Engineer: What is the target, and what sort of site does it offer?

Analyst: It is a DUF6894 domain-containing protein from Methylobacterium, possibly just one domain of it. The site is mostly helical, with a strand and some loops, and mixes hydrophobic and charged side chains. All structures and outcomes here are computed, so experiments might show different effects on binding.

Engineer: The target sequence is: MPLFYFHLRTPTGLDPDEDGLTMPNIETAYLEACASIPDMAIDLIREGLSPMPYAFVITNEAGEILMEIPFAERLRDPQRQIRPKQTTRARRLSQEIADAIGAARATTQRSREILARARGTS

The starting design, an 89-residue minibinder, is: SNYRTYFYVRRFPDATLTITVRNGVVTATAQGLTIRADFSRDGPPTLTITLNGRDIPARSEYLDEFDSPRDFALFLRDLFEEEYDADDQ

Predicted structure:
Amino acid sequence: MPLFYFHLRTPTGLDPDEDGLTMPNIETAYLEACASIPDMAIDLIREGLSPMPYAFVITNEAGEILMEIPFAERLRDPQRQIRPKQTTRARRLSQEIADAIGAARATTQRSREILARARGTS
Amino acid sequence: SNYRTYFYVRRFPDATLTITVRNGVVTATAQGLTIRADFSRDGPPTLTITLNGRDIPARSEYLDEFDSPRDFALFLRDLFEEEYDADDQ
Repeated sequence: MPLFYFHLRTPTGLDPDEDGLTMPNIETAYLEACASIPDMAIDLIREGLSPMPYAFVITNEAGEILMEIPFAERLRDPQRQIRPKQTTRARRLSQEIADAIGAARATTQRSREILARARGTS
Repeated sequence: SNYRTYFYVRRFPDATLTITVRNGVVTATAQGLTIRADFSRDGPPTLTITLNGRDIPARSEYLDEFDSPRDFALFLRDLFEEEYDADDQ
């Protein structure tokens, strides 16, 4: 299994992970890092620090950066949903993509209904 | 080369959402929907939306609102979560 390092970017610099963790793939490393963020954020808040400027920087053994995960992305902030910089174009794009998501879900629902009828209950 | 990679997987009851950023290309997939935004070329970025292999009209110029492929990937993540969480039992 590959070895991944979970370095921590902080307001004062990068805090290196000296040990790393062996994991099956980068997808698993991502999910595990995301799962740890709420508890780490609680610990930071208890120390009087904001978790929002923090991020994981995941690397391989060679030090190549594979991905970065800002804590702010994982931590839901109700104030983020009311951003002053929403533009008409962003709102229109949101609606177009939401409509496409709805179409995909409706197609899946129809396929499920067809399969249920084929199984023979009227 | 582009060393910034982003990868996100979320399992909803009826779907799995996967979002990647690789070499300046954002790809999001769920339930046969594919949304692809290509920021890697020297011109304006390109937005493609397909559902079960069929193209859905997409306004590529709206990608100008995003500073990076990662910003668009996060925008997509929030939209998918909002749509799926609202109907999740």

Each trial mutates the baseline, the best binder so far. What do E83->R and D87->N do in the first?

Analyst: The ranking hardly moves, so neither is kept. Both remove negative charge from the binder's second helix, but the starting design has no reliable placement on the target, and neither does this variant.

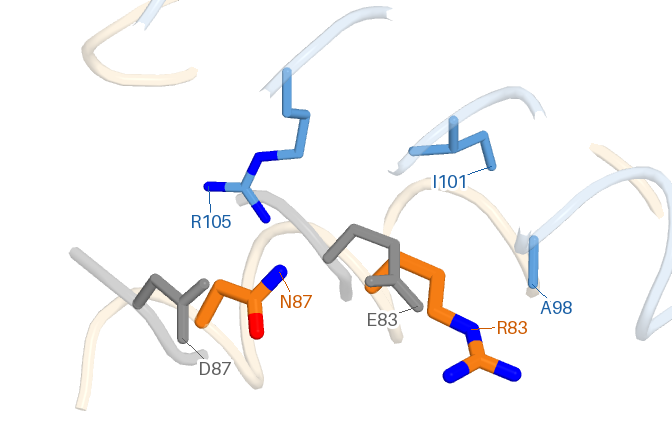
E83->R and D87->N near target A98, I101 and R105, with old side chains in gray, new ones in orange and target residues in blue. Each close-up shows one of several predicted models, with close polar atoms joined by dashes; the description keeps to bonds found in a majority of the models.

Engineer: What about Q31->D in a loop, with I35->V in the fourth strand?

Analyst: They rank level with the baseline and are dropped. The new D31 lies against target A104 and T108 and hydrogen-bonds to T108, while V35 only grazes target I97. These contacts bring no evident advantage.

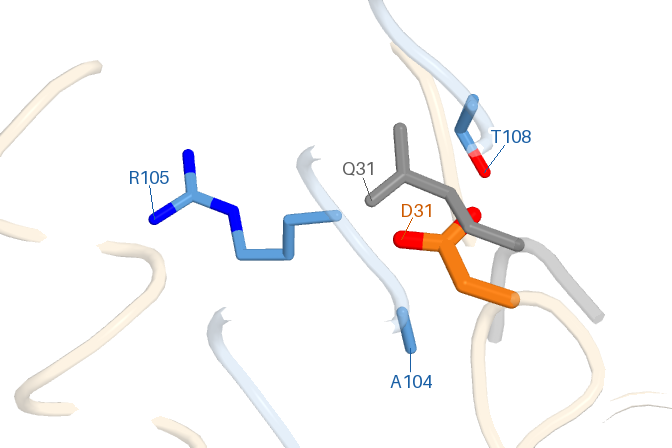
Q31->D beside target A104, R105 and T108.

Engineer: And Y3->F with A30->L?

Analyst: That pair ranks lower. One removes a hydroxyl near the binder's N-terminus, and the other adds bulk to its third strand. With no dependable pose before or after, contacts cannot explain the decline.

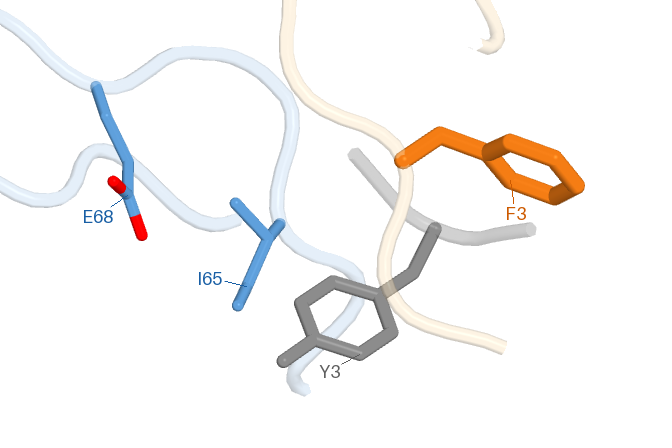
Y3->F with target I65 and E68.

Engineer: How does N2->P fare?

Analyst: The score is essentially unchanged, and the mutation is set aside. Proline restricts the backbone of the N-terminal loop, but the binder still has no settled position on the target.

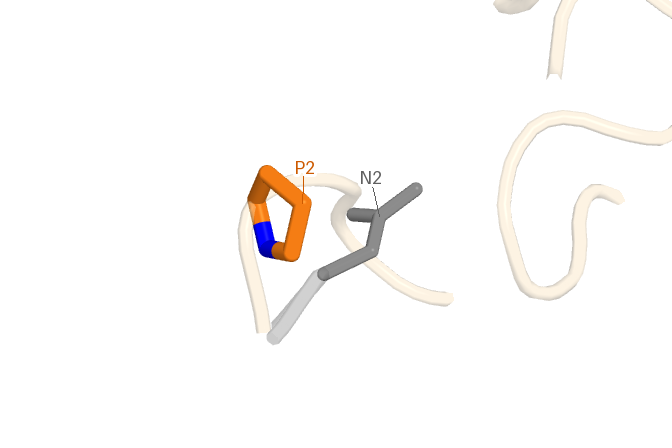
N2->P, with no target residue close enough to draw.

Engineer: What happens with Q31->N and F75->M?

Analyst: Together they are predicted to improve binding, and they become the baseline. A defined pose emerges, with the shorter amide of N31 against target T108, and M75, in the second helix, against target S94. Flexible methionine may fit between the helices more easily than a rigid ring, but neither mutation can be credited separately.

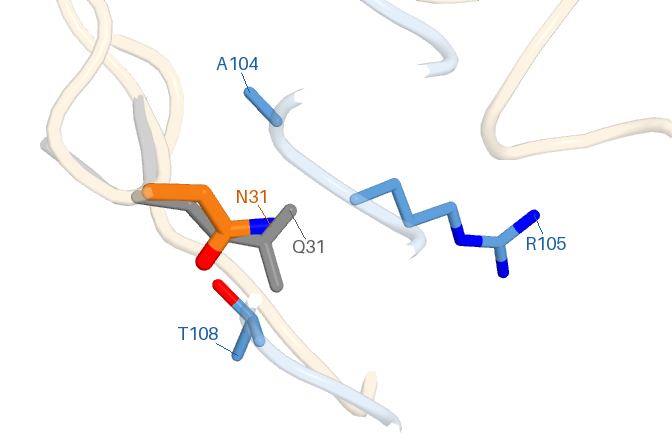
Q31->N near target A104, R105 and T108.

Engineer: On that baseline, what do R4->K and E83->M do?

Analyst: The variant is inferior by the score. In the baseline, binder R4 makes a backbone hydrogen bond to target E32 and rests on target A35. Binder E83 lies along target I101, G102 and R105, forming a salt bridge and a backbone hydrogen bond with R105. After the mutations, no trustworthy pose remains. Methionine cannot pair with arginine's charge, a plausible cause, though K4 may contribute.

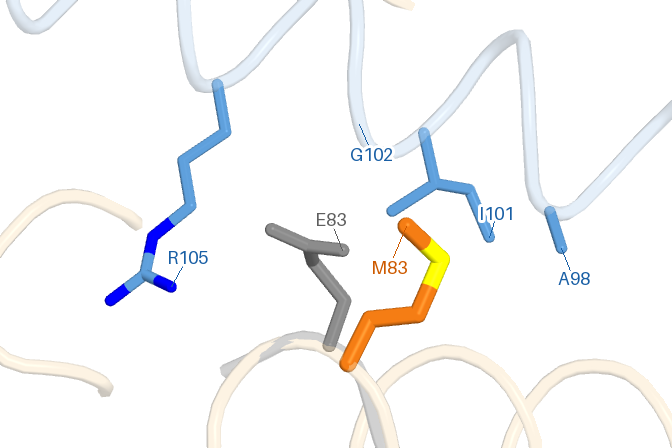
E83->M overlaid on the earlier pose, with target A98, I101, G102 and R105.

Engineer: How about E61->K with D78->E?

Analyst: They make no real difference to the ranking, and the baseline stays. In the binder's first helix, K61 retains E61's backbone hydrogen bond to target R89, a kind of contact that can survive charge reversal. In the second helix, D78's salt bridge with target R83 gives way to E78 brushing target Q81, and the pose moves. That bridge seems dispensable here.

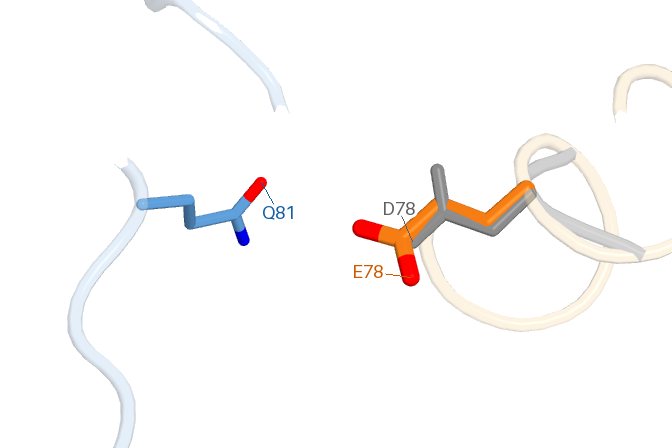
D78->E beside target Q81.

Engineer: What does E83->S do by itself?

Analyst: It is predicted to impair binding. Serine still hydrogen-bonds to target R105, but loses the salt bridge and the packing along target I101, G102 and R105. The binder shifts, and although its L51 gains contact with target A103, its D14 loses links to target R105 and R112. This isolates position 83 and suggests that, in this pose, glutamate's reach and charge supply something a small polar group cannot.

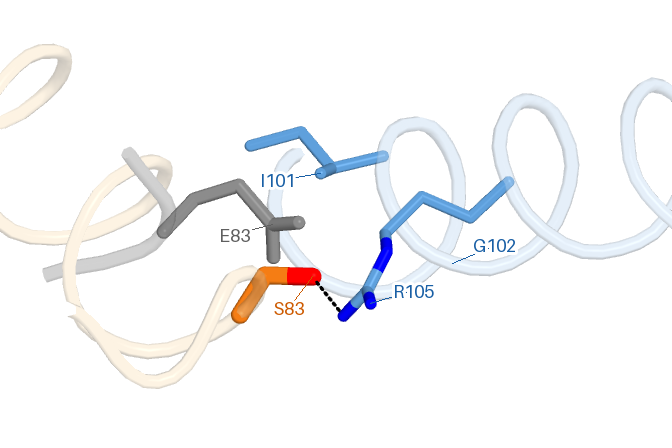
E83->S with target I101, G102 and R105.

Engineer: And R4->L?

Analyst: It scores about the same and is not retained. Leucine exchanges arginine's contacts at target E32 and A35 for hydrophobic packing on target M67. The pose changes, bringing binder Y6 onto target E73, and binder F7 onto target E27 and M67. The gains may simply offset the losses.

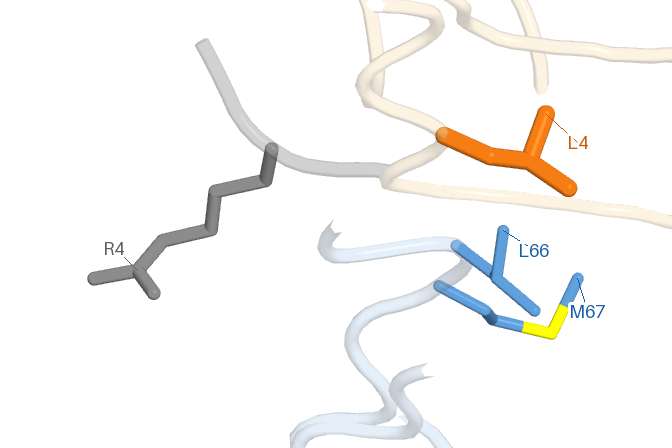
R4->L near target L66 and M67.

Engineer: What comes of F7->Y, in the first strand?

Analyst: The ranking holds steady, so phenylalanine stays. Binder F7 has no persistent target contact in this baseline, and tyrosine only skims target D17. The binder repositions and its N31 gains a backbone hydrogen bond to target T108, without apparent benefit.

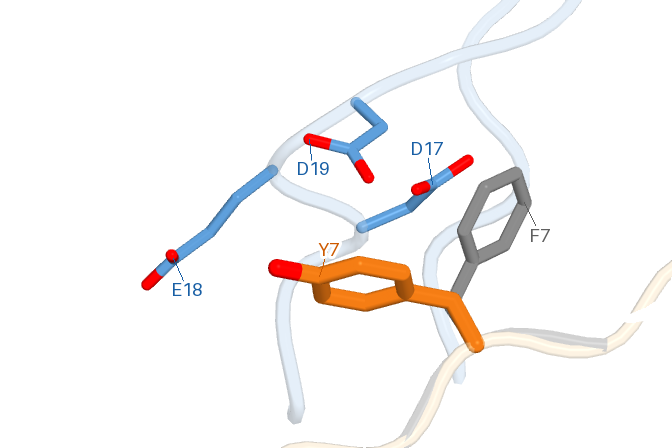
F7->Y near target D17, E18 and D19.

Engineer: What about R4->F together with L74->V?

Analyst: This variant ranks higher and takes over as the baseline. Leaving arginine's partners behind, F4 packs against target I26 and makes a backbone-to-backbone hydrogen bond with L66 in the target's strand. In the altered pose, binder F7 settles onto target I26, E27 and Y30. In the second helix, L74's faint touch on target R83 disappears with valine.

Since leucine at position 4 is neutral, hydrophobicity alone seems insufficient, and the broad aromatic ring may fit this patch better. Still, V74 could share the credit.

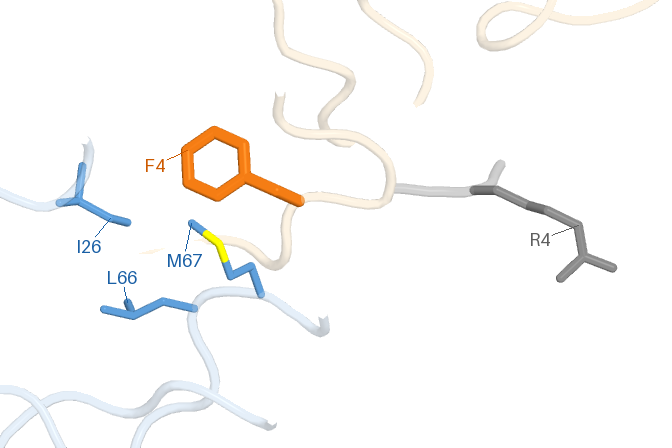
R4->F with target I26, L66 and M67.

Engineer: How does N2->P do on this baseline?

Analyst: It is far superior by the score and is carried forward. Binder N2 only grazes target E64 and L66, whereas proline rests against E64. That small contact change hardly explains so large a gain. Proline may stiffen the loop now that nearby F4 lies along the target's strand, which would also fit its lack of effect in the starting design, where the loop has no defined docking place.

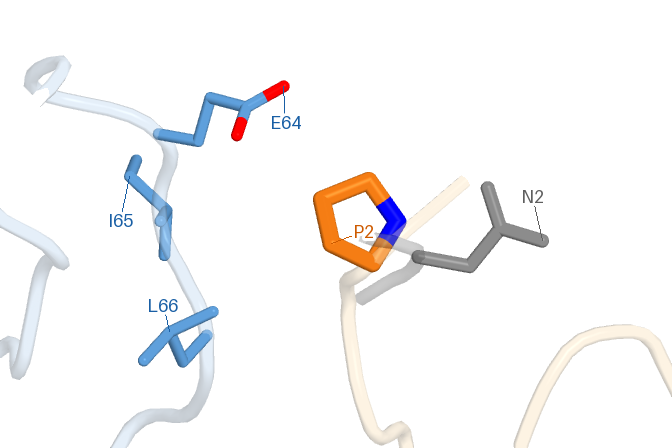
N2->P beside target E64, I65 and L66.

Engineer: What do F80->M and D87->E do in the second helix?

Analyst: They rank lower and are discarded. M80 packs on target I101 as phenylalanine does, but E87 fails to keep D87's salt bridge with target R105. Binder E83 also loses its packing and salt bridge there, and binder M75 leaves target S94. New contacts, from binder L51 to target A103 and binder D64 to target R89, apparently do not compensate. Disrupted pairing around R105 is a likely cause, but either mutation could be responsible.

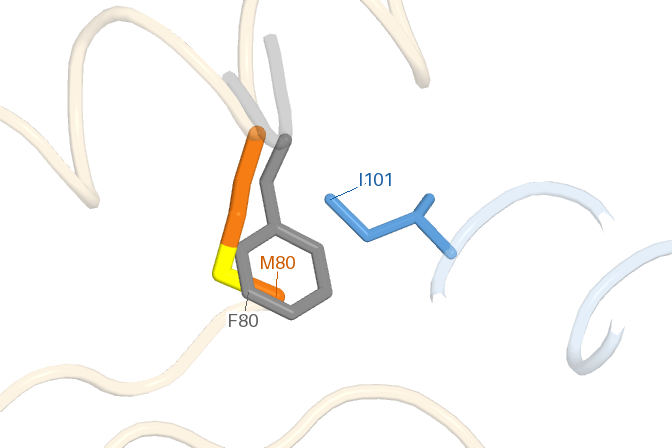
F80->M against target I101.

Engineer: And N31->D?

Analyst: Predicted binding is about the same, so asparagine remains. Aspartate keeps the packing on target T108 and adds a hydrogen bond to it. The two side chains are similar in shape, and the extra bond may only repay the cost of drawing a charge out of water.

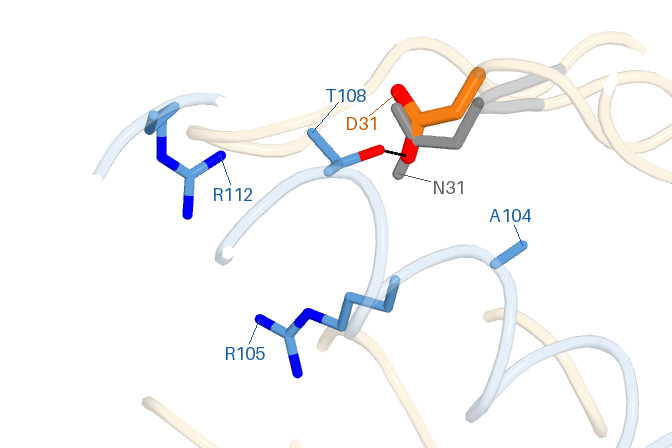
N31->D among target A104, R105, T108 and R112.

Engineer: What about D14->E, in a binder loop?

Analyst: It ties with the baseline and is not adopted. Glutamate preserves the salt bridge to target R105 and the backbone hydrogen bond to target R112, while both it and binder D87 gain packing on R105. Either acid seems adequate, perhaps because a loop can accommodate the extra length.

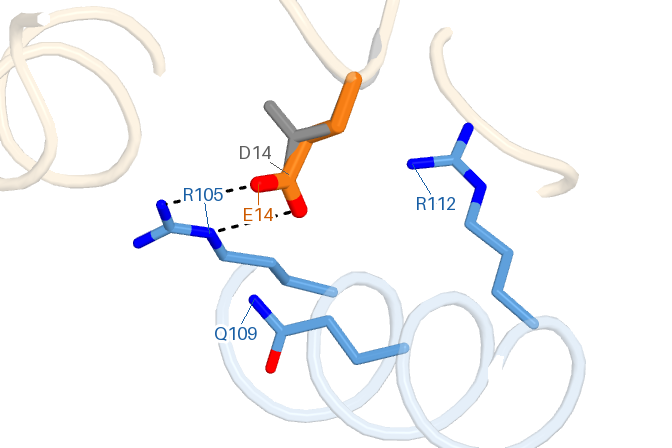
D14->E with target R105, Q109 and R112.

Engineer: What does R77->F do?

Analyst: It is predicted to impair binding severely. Arginine in the second helix hydrogen-bonds to target Q81, while phenylalanine packs on target I26 instead, and the pose moves. Binder F4 gains contact with target E68, but binder P2 loses target E64, and binder Y3 loses target I65 and L66. The new ring may compete for the patch that holds F4 and F7, dislodging the N-terminal loop.

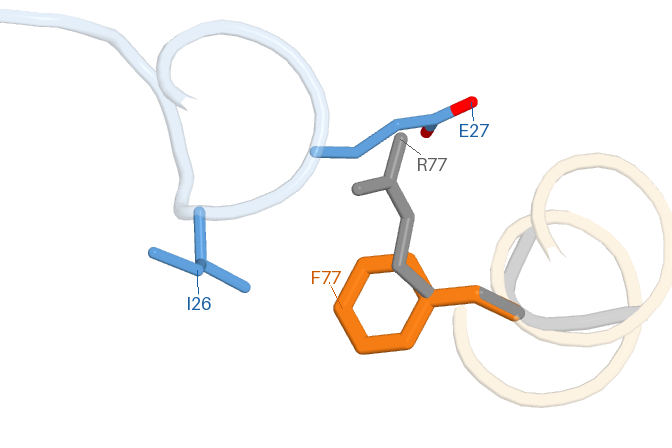
R77->F near target I26 and E27.

Engineer: Which design comes out best overall?

Analyst: The one carrying N2->P, R4->F, Q31->N, L74->V and F75->M. It ranks far higher than the start and has a confidently predicted interface. Its sequence is: SPYFTYFYVRRFPDATLTITVRNGVVTATANGLTIRADFSRDGPPTLTITLNGRDIPARSEYLDEFDSPRDFAVMLRDLFEEEYDADDQ

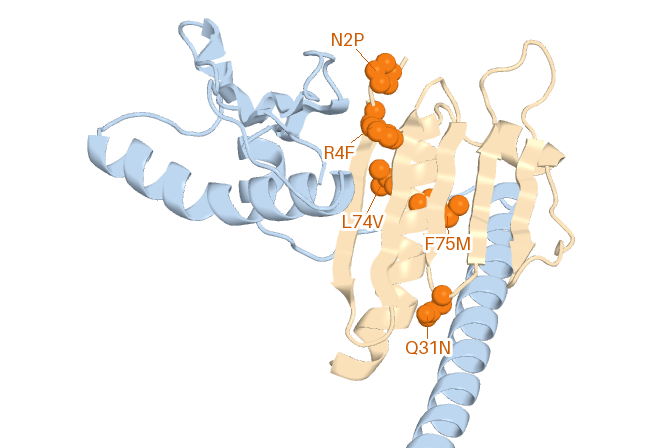
The whole final complex, with the target in pale blue, the binder in pale orange and side chains that differ from the start as orange spheres.

Engineer: So what does this target want from a binder?

Analyst: The predictions favor hydrophobic cover on two surfaces. On one, binder P2, Y3 and F4 follow target E64 to M67, while F4, F7 and V9 cover the helix bearing target I26, Y30 and L31. Proline at 2 has direct support once that loop is docked, while the aromatic at 4 appears only alongside V74.

On the other, the target's long helix presents L93, S94, I97, I101 and A104 to binder L33, L47, L51, F72, M75, L76, L79 and F80, though most of these go untested. At binder position 31, either asparagine or aspartate suits target T108.

The predictions also favor acids around target R105: glutamate at binder position 83, either acid at 14 and, less certainly, aspartate at 87. Binder E65, R59 and R70 add modelled salt bridges to target R89, E96 and E73, respectively. They disfavor trading E83 for a small neutral residue, replacing R77's polar link to target Q81 with an aromatic ring, and gaining new contacts at the expense of the N-terminal loop or the charge pairs at target R105.